# Tuning a helical minibinder against an Amycolatopsis polyketide cyclase

The starting design was a 94-residue minibinder that laid helices 1 and 3 against a mostly helical surface of an Amycolatopsis polyketide cyclase / dehydrase and lipid transport protein. All structures and outcomes here are model predictions, and experiments might disagree.

Target sequence: MTEQQLPVLDEHRIVVHADAETTWRAVNQVAEHFSGRLATAYAWAVRCADWKATGPRPLAEGSTVPGFRVAVAERPHRLVLAGRHLFSEYRLTFRLESVSEEQTVVRAESRARFPGVAGAGYRLLVVGSGGHVFGMRRLLGTIARLANG

Starting binder: QRRRERERLARAFRDEREEWRAFQEFLAAAERQLERLRRRARRHRHHGHHYDPDSDDYYDDPERRSRAEPLLEAAERILDHFREVFDMLERLLR

Backbone model:
């Protein structure tokens, strides 16, 4: 079967002052910390397909955190988190590109569709309010703090 | 070494209180967005009685207005649901 391609929503990036392997560990640690109580409650409330944290740690294909399942874990270059709930089907892809032995660029690409009036309402609420951009910037900032030491 | 790594993670992540504040800020931003859109919809209705009847601009865009109302209603129901979950979680975590 051909792989389903979701529309690009946006992409954010940050320069991390660490090598790709160190940065990879930071990305995984941030993704694993999606399992906080607020994240779990949110995932439950919107009926995420994967609302519980399960499976191997460190994250591997098939691992879940609230709201996501790991679809791809290609260390240290690419981590793909996929999810689905009542209002959206989405994919969050982290791509790590070594610039030098002491610098890595992390790109976080969001792809999503928002079916129907309910999906459009959800998009207005989350994206239109600025919440998604704020969340993505917080996520990348945390990755950088972890990786930079 | 594991204790030191946990402490490093804790310093990098904001405490749970900061995550709750960020979520409240998101809800407030979403409420402001919906209120702005509702005010625009009300202005369209109020301006109708002063409209120039010699212009076809008097004939509003019912299709655009029709699409906007269900969208706003859906967004408002989702926001109300988020507030209910937030309130429930606060009670359970007390």
């Amino acid at each position: 079967m051909t792989e389903q391609q979701l529309p690009v929503l946006d992409e954010h990036r940050i320069v991390v002052h660490a090598d790709a392997e160190t940065t990879w560990r930071a990305v995984n640690q941030v993704a694993e910390h999606f399992s906080g109580r607020l994240a779990t409650a949110y995932a439950w409330a919107v009926r995420c397909a994967d609302w519980k944290a399960t499976g191997p740690r460190p994250l591997a294909e098939g691992s879940t955190v609230p709201g996501f399942r790991v679809a791809v874990a290609e260390r240290p270059h690419r981590l793909v988190l996929a999810g689905r709930h009542l209002f959206s089907e989405y994919r969050l892809t982290f791509r790590l590109e070594s610039v030098s032995e002491e610098q890595t660029v992390v790109r976080a690409e969001s792809r999503a569709r928002f079916p129907g009036v309910a999906g459009a309402g959800y998009r207005l609420l989350v994206v239109g309010s600025g919440g998604h951009v704020f969340g993505m910037r917080r996520l990348l900032g945390t990755i950088a703090r972890l990786a930079n030491g | 070494q594991r204790r030191r790594e946990r402490e490093r993670l804790a310093r990098a992540f904001r405490d749970e209180r900061e995550e709750w504040r960020a979520f409240q800020e998101f809800l407030a931003a979403a409420e402001r967005q919906l209120e702005r859109l509702r005010r625009r919809a009300r202005r369209h209705r109020h301006h109708g009685h002063h409209y120039d009847p010699d212009s076809d601009d008097y004939y509003d865009d019912p299709e655009r207005r029709s699409r906007a109302e269900p969208l706003l209603e859906a967004a408002e129901r989702i926001l109300d649901h988020f507030r209910e979950v937030f309130d429930m979680l606060e009670r359970l975590l007390r």

Binder F23, F26, I78 and F82 covered a hydrophobic patch that included target L38, Y42, Y122 and L125. Binder E16 and E19 formed salt bridges to target arginines, while L9 and F13 reached target H33 and L146. Each candidate was built on the best design so far, which I call the baseline.

## 1. P70→G

Binder P70, in helix 3, only grazed target V117. P70→G left a weaker predicted binder. Glycine kept that marginal contact, but binder L34 lost target L124. A more flexible backbone may have loosened the helix's placement.

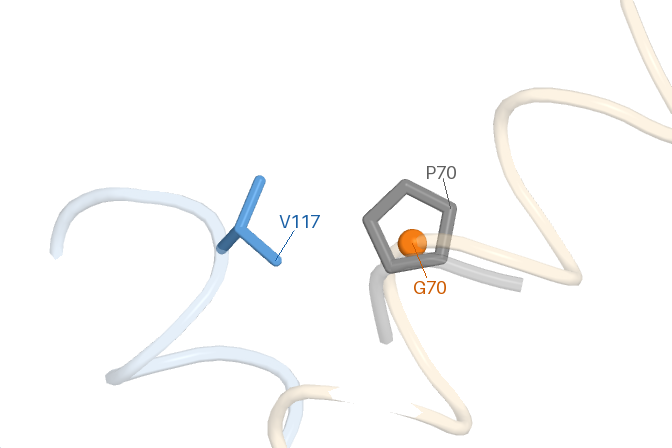
P70→G beside target V117, with the old side chain gray, the new one orange and target residues blue. Here and below, any dashes link polar atoms that lie close in one sampled model; a bond that most other predictions lack is treated as absent in the text.

## 2. R8→Q + E16→F + L89→R

Binder R8 brushed target L146, E16 paired with target R37, and L89 rested on target A41. With these mutations, the modelled association was disfavored relative to the baseline. None of the replacements held a steady contact. Losing both a salt bridge and a hydrophobic contact could explain the decline, though their shares were unclear.

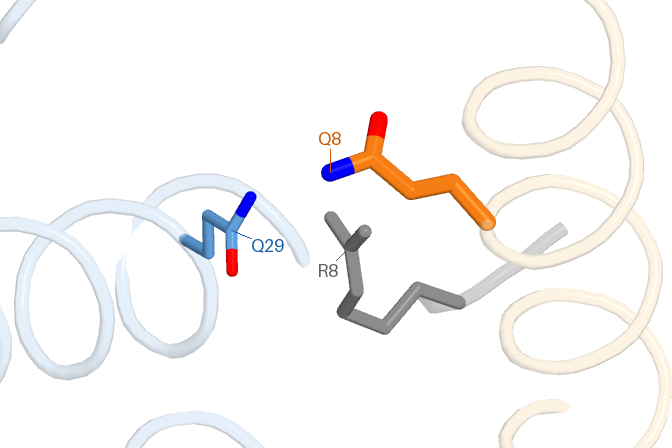
R8→Q with target Q29.

## 3. E16→R

This mutation reversed the charge at binder E16, the helix 1 partner of target R37. If I had to sum up the prediction, it'd be "far worse". No reliable bound arrangement emerged. Turning an attraction into a repulsion between arginines was the likely cause.

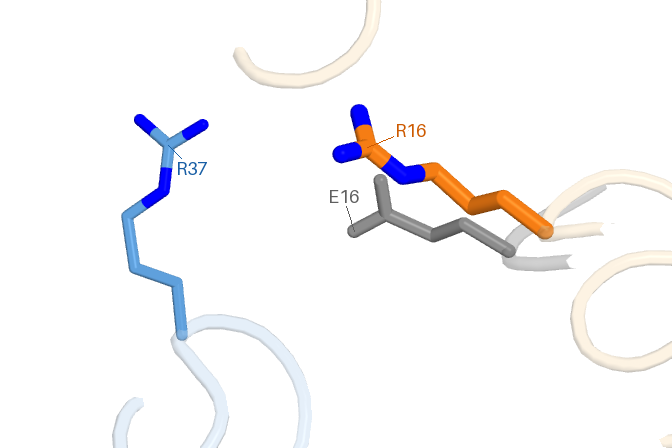
E16→R with target R37.

## 4. E19→R

One helical turn along, binder E19 formed a salt bridge with target R138. The predicted effect of E19→R was that binding got much weaker. Again the binder could not be placed with confidence, probably because another positive charge was unwelcome near target R37 and R138.

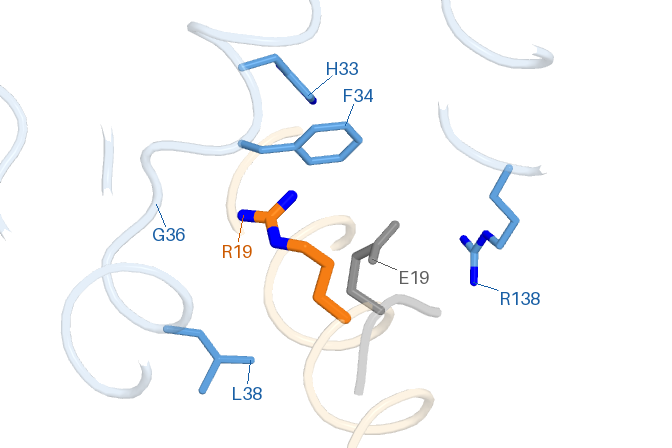
E19→R among target H33, F34, L38 and R138.

## 5. F23→R + A74→V + L89→D

Binder F23 lay against target L38 and Y42, A74 against target V117, and L89 against target A41. The combination left a binder expected to be weaker. V74 added target A118, but R23 and D89 merely skimmed target L38. Putting charges on a hydrophobic surface probably outweighed anything the valine offered.

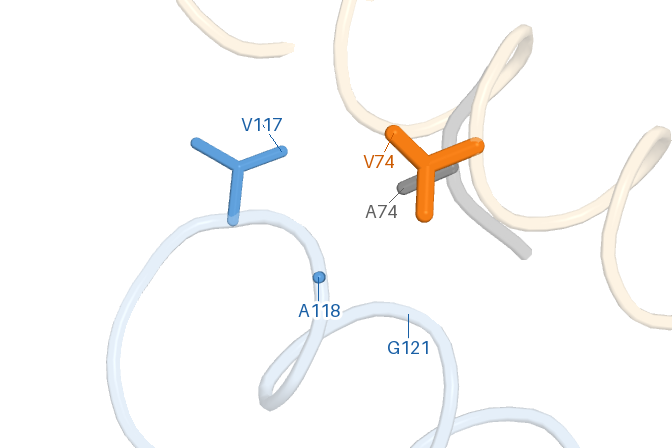
A74→V with target V117, A118 and G121.

## 6. L9→V

Binder L9, early in helix 1, touched target Q29, H33 and L146. For the binder carrying L9→V, the predicted association was favored over the baseline, and this became the new baseline. Valine kept only a faint contact with target L146, while binder R14 settled against target R138. The contacts did not really explain the gain.

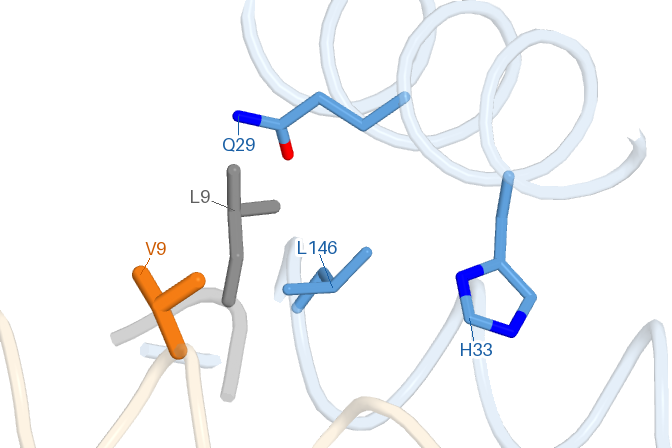
L9→V with target Q29, H33 and L146.

## 7. E19→D

In the new baseline, binder E19 leaned on target H33 and hydrogen-bonded to it. In a word, the prediction for E19→D was "neutral", so glutamate stayed. The shorter acid formed a salt bridge with target R138, apparently exchanging one polar interaction for another of similar value.

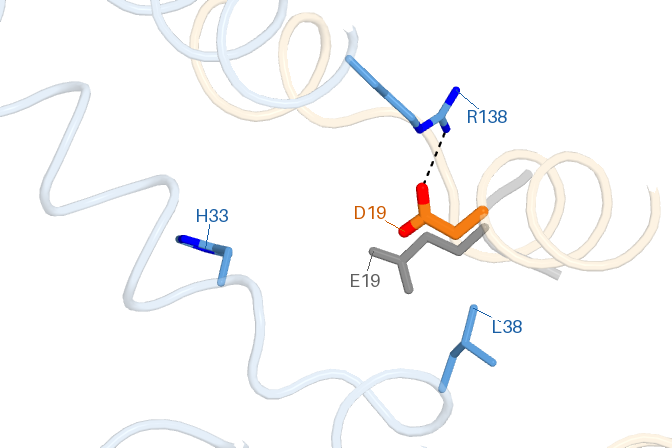
E19→D with target H33, L38 and R138.

## 8. E19→L + A30→F + L34→V

Binder E19 contacted target H33, A30 met target L125, and L34 met target L124. Predicted binding got neither stronger nor weaker, and the baseline stood.

L19 nestled against target F34, L38 and A39, and F30 added target V126, but V34 only brushed target L125. Gains and losses may have cancelled. Position 19 seemed able to do without an acid, at least in this combination.

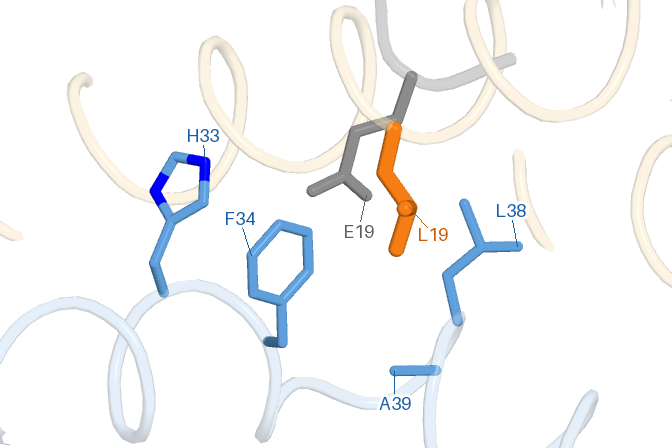
E19→L with target H33, F34, L38 and A39.

## 9. I78→A + L79→Y + F82→V

These binder residues in helix 3 all touched target L125. I78 also reached target F87 and Y122, and F82 reached target Y42 and V46. The mutations left a far weaker predicted binder.

Y79 retained target L125, but A78 lost it, and V82 made only slight contact with target Y42. Shrinking two central side chains probably underfilled the interface, although the tyrosine could also have contributed.

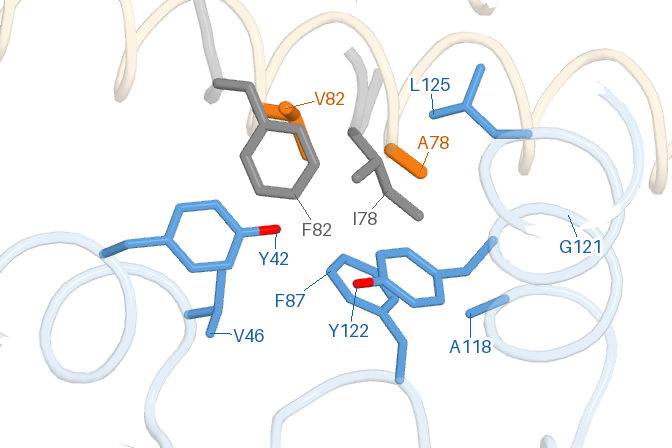
I78→A + F82→V with target Y42, V46, F87, Y122 and L125.

## 10. F82→W

Here binder F82, lying against target Y42, V46 and L125, was changed alone. With tryptophan, the computed association was strongly disfavored relative to the baseline.

W82 hydrogen-bonded to target Y42 and reached target Y122 and V126, but lost target V46. Binder F23 also lost target Y42, and binder L34 lost target L124. I suspect the larger ring disturbed its neighbors' fit in a space better sized for phenylalanine.

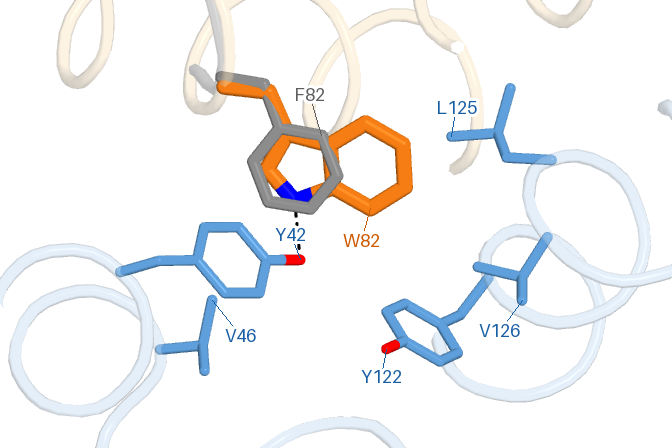
F82→W with target Y42, V46, Y122, L125 and V126.

## 11. V9→E + I78→A + L89→F

Binder V9 grazed target L146, I78 sat against target F87, Y122 and L125, and L89 now touched target L38. My one-word summary of the prediction would be "worse". E9 found no stable partner, F89 added target R37, and A78 again fell short of target L125. That repeated loss made the alanine a suspect, but it was never tested alone.

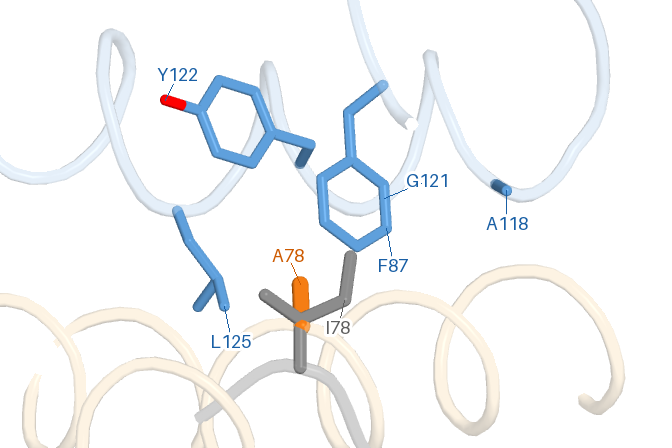
I78→A with target F87, Y122 and L125.

## 12. L92→F

Binder L92, near the end of helix 3, had only a glancing contact with target R37. The expected effect of L92→F was that binding stayed about the same, so leucine was kept. The ring made no lasting contact, suggesting that this position lay outside the useful interface.

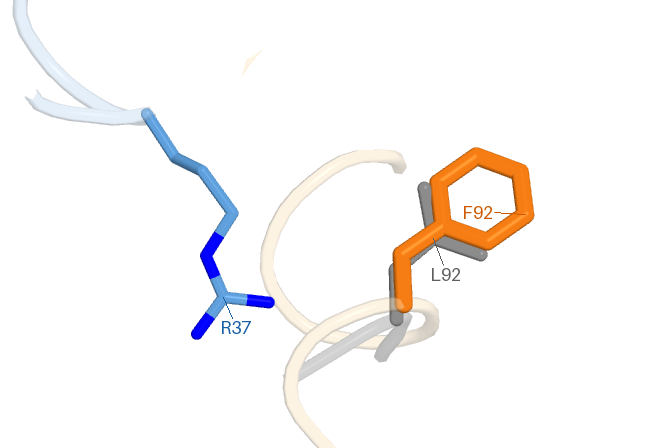
L92→F with target R37.

## 13. R14→G

Binder R14, in helix 1, rested against target R138, bringing like charges together. R14→G left an about equally good binder in the model and was not adopted. Glycine had no steady contact. Relief from repulsion may have balanced the lost packing and glycine's poor helix-forming tendency.

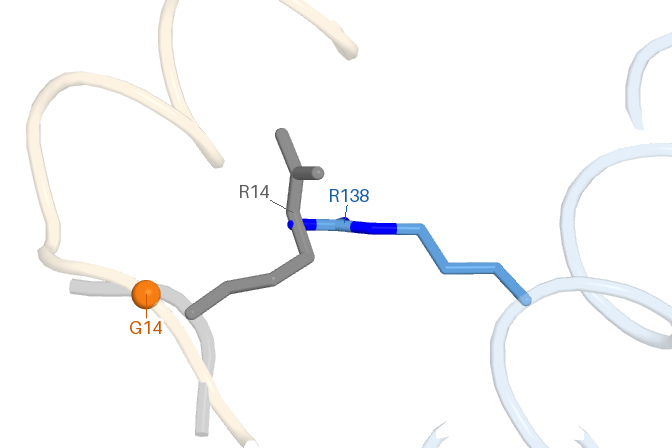
R14→G with target R138.

## 14. F23→A

The ring of binder F23 spanned target L38 and Y42. For the binder carrying F23→A, the predicted association was less favorable than the baseline's. Alanine held neither contact. Together with the earlier arginine variant, this suggested that the site needed hydrophobic bulk.

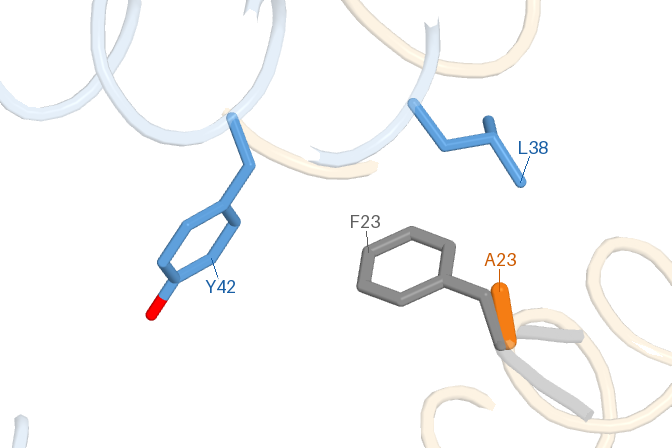
F23→A with target L38 and Y42.

## 15. A30→P + L92→D + L93→A

Binder A30 touched target L125, while L93 leaned on target R37 and L92 just brushed it. I'd sum up this prediction as "much worse". There was no trustworthy complex to inspect. Proline lacks the backbone NH needed for helical hydrogen bonding, so disruption of helix 1 was plausible, but the other mutations could have shared the blame.

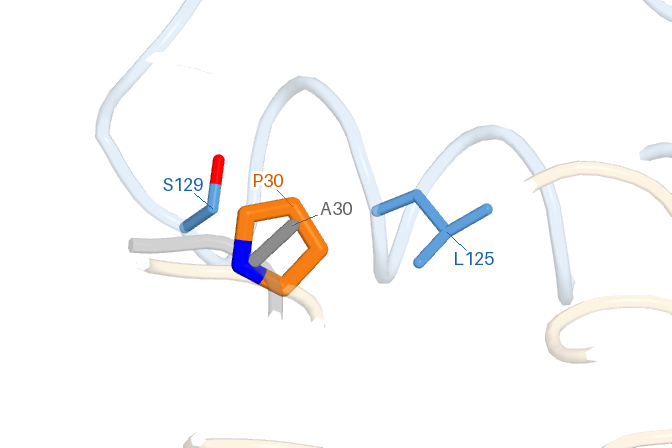
A30→P with target L125 and S129.

## 16. Q33→K

Binder Q33, in helix 1, lay over target G128. The predicted effect of Q33→K was that binding got stronger, and the baseline now carried L9→V + Q33→K. Lysine kept target G128 and added target L124. No salt bridge appeared, so its long hydrocarbon stem may have helped by covering the edge of the hydrophobic patch.

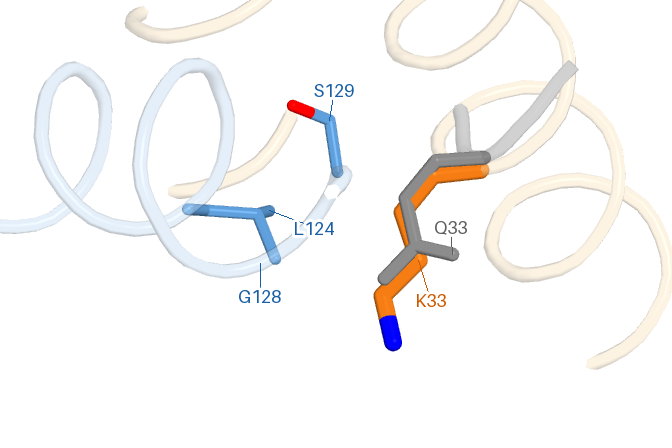
Q33→K with target L124, G128 and S129.

## 17. A29→Y

Binder A29, one turn before K33, lightly touched target S129. A29→Y left a weaker binder, according to the prediction. Tyrosine made fuller contact with target S129, but binder A30 lost target L125. Binder K33 traded its packing against target L124 and G128 for a hydrogen bond to the G128 backbone. The bulky ring probably nudged this stretch out of place.

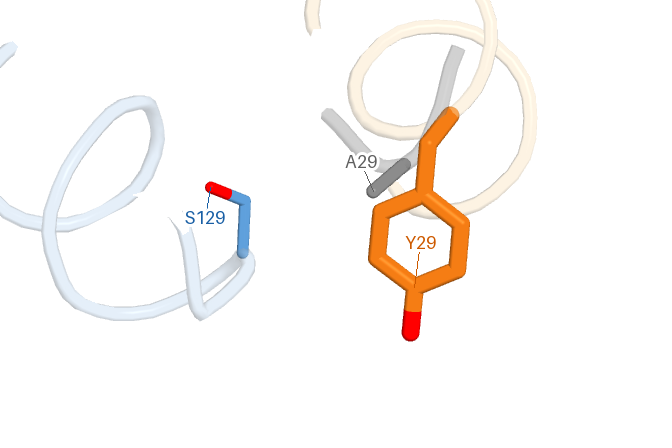
A29→Y with target S129.

## 18. F13→Q + A22→F + L71→V

Binder F13 contacted target V30, H33, T142 and L146. A22 skimmed target F134 and R138, and L71 met target A120. With these mutations, the modelled association was favored over the baseline, and all three were kept.

Q13 had no steady partner, V71 retained target A120, and F22 lay across target F134, G135 and R138. The new ring was a plausible source of the gain, since it covered surface that alanine had hardly reached, but no variant isolated it.

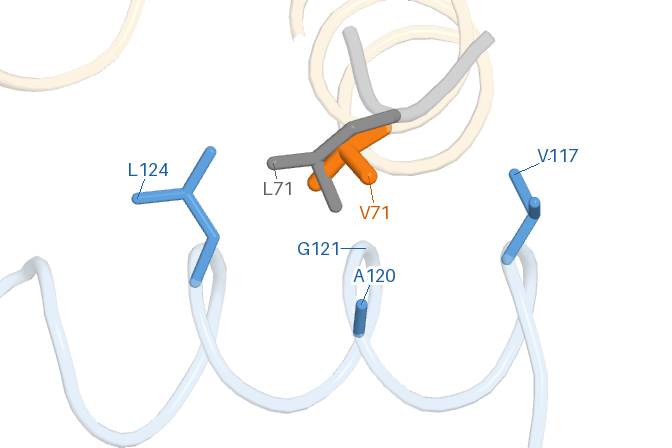
L71→V with target V117, A120, G121 and L124.

## The resulting design

The best design carried L9→V + F13→Q + A22→F + Q33→K + L71→V. It was predicted to bind far better than the start, with a confidently modelled interface.

Final binder: QRRRERERVARAQRDEREEWRFFQEFLAAAERKLERLRRRARRHRHHGHHYDPDSDDYYDDPERRSRAEPVLEAAERILDHFREVFDMLERLLR

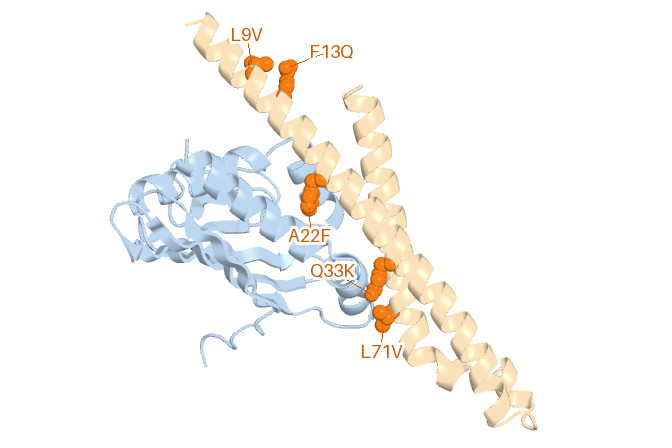
The final complex, with the target pale blue, the binder pale orange and side chains that differ from the start as orange spheres.

## What this target wants

The predictions favored a closely fitted hydrophobic center, with binder F23 against target L38 and Y42, and binder F82 against target Y42, V46, Y122 and L125. Binder I78 and the untested F26 helped cover target L125. Binder F22 extended this surface to target F134, though its benefit was seen only in combination.

Around that center, they favored an acid at binder position 16 facing target R37, lysine at 33 over target G128, and alanine over tyrosine at 29. Valine beat leucine at binder position 9, and the large side chain at 13 appeared dispensable. Position 19 accepted either acid, or leucine in combination, while 14 and 92 tolerated the single changes tried.

On the binder, the predictions argued against arginine at 16 or 19, alanine at 23, tryptophan at 82 and glycine at 70. Evidence from combined mutations also cautioned against shrinking 78 or 82, putting charges at 23 or 89, and placing proline within helix 1.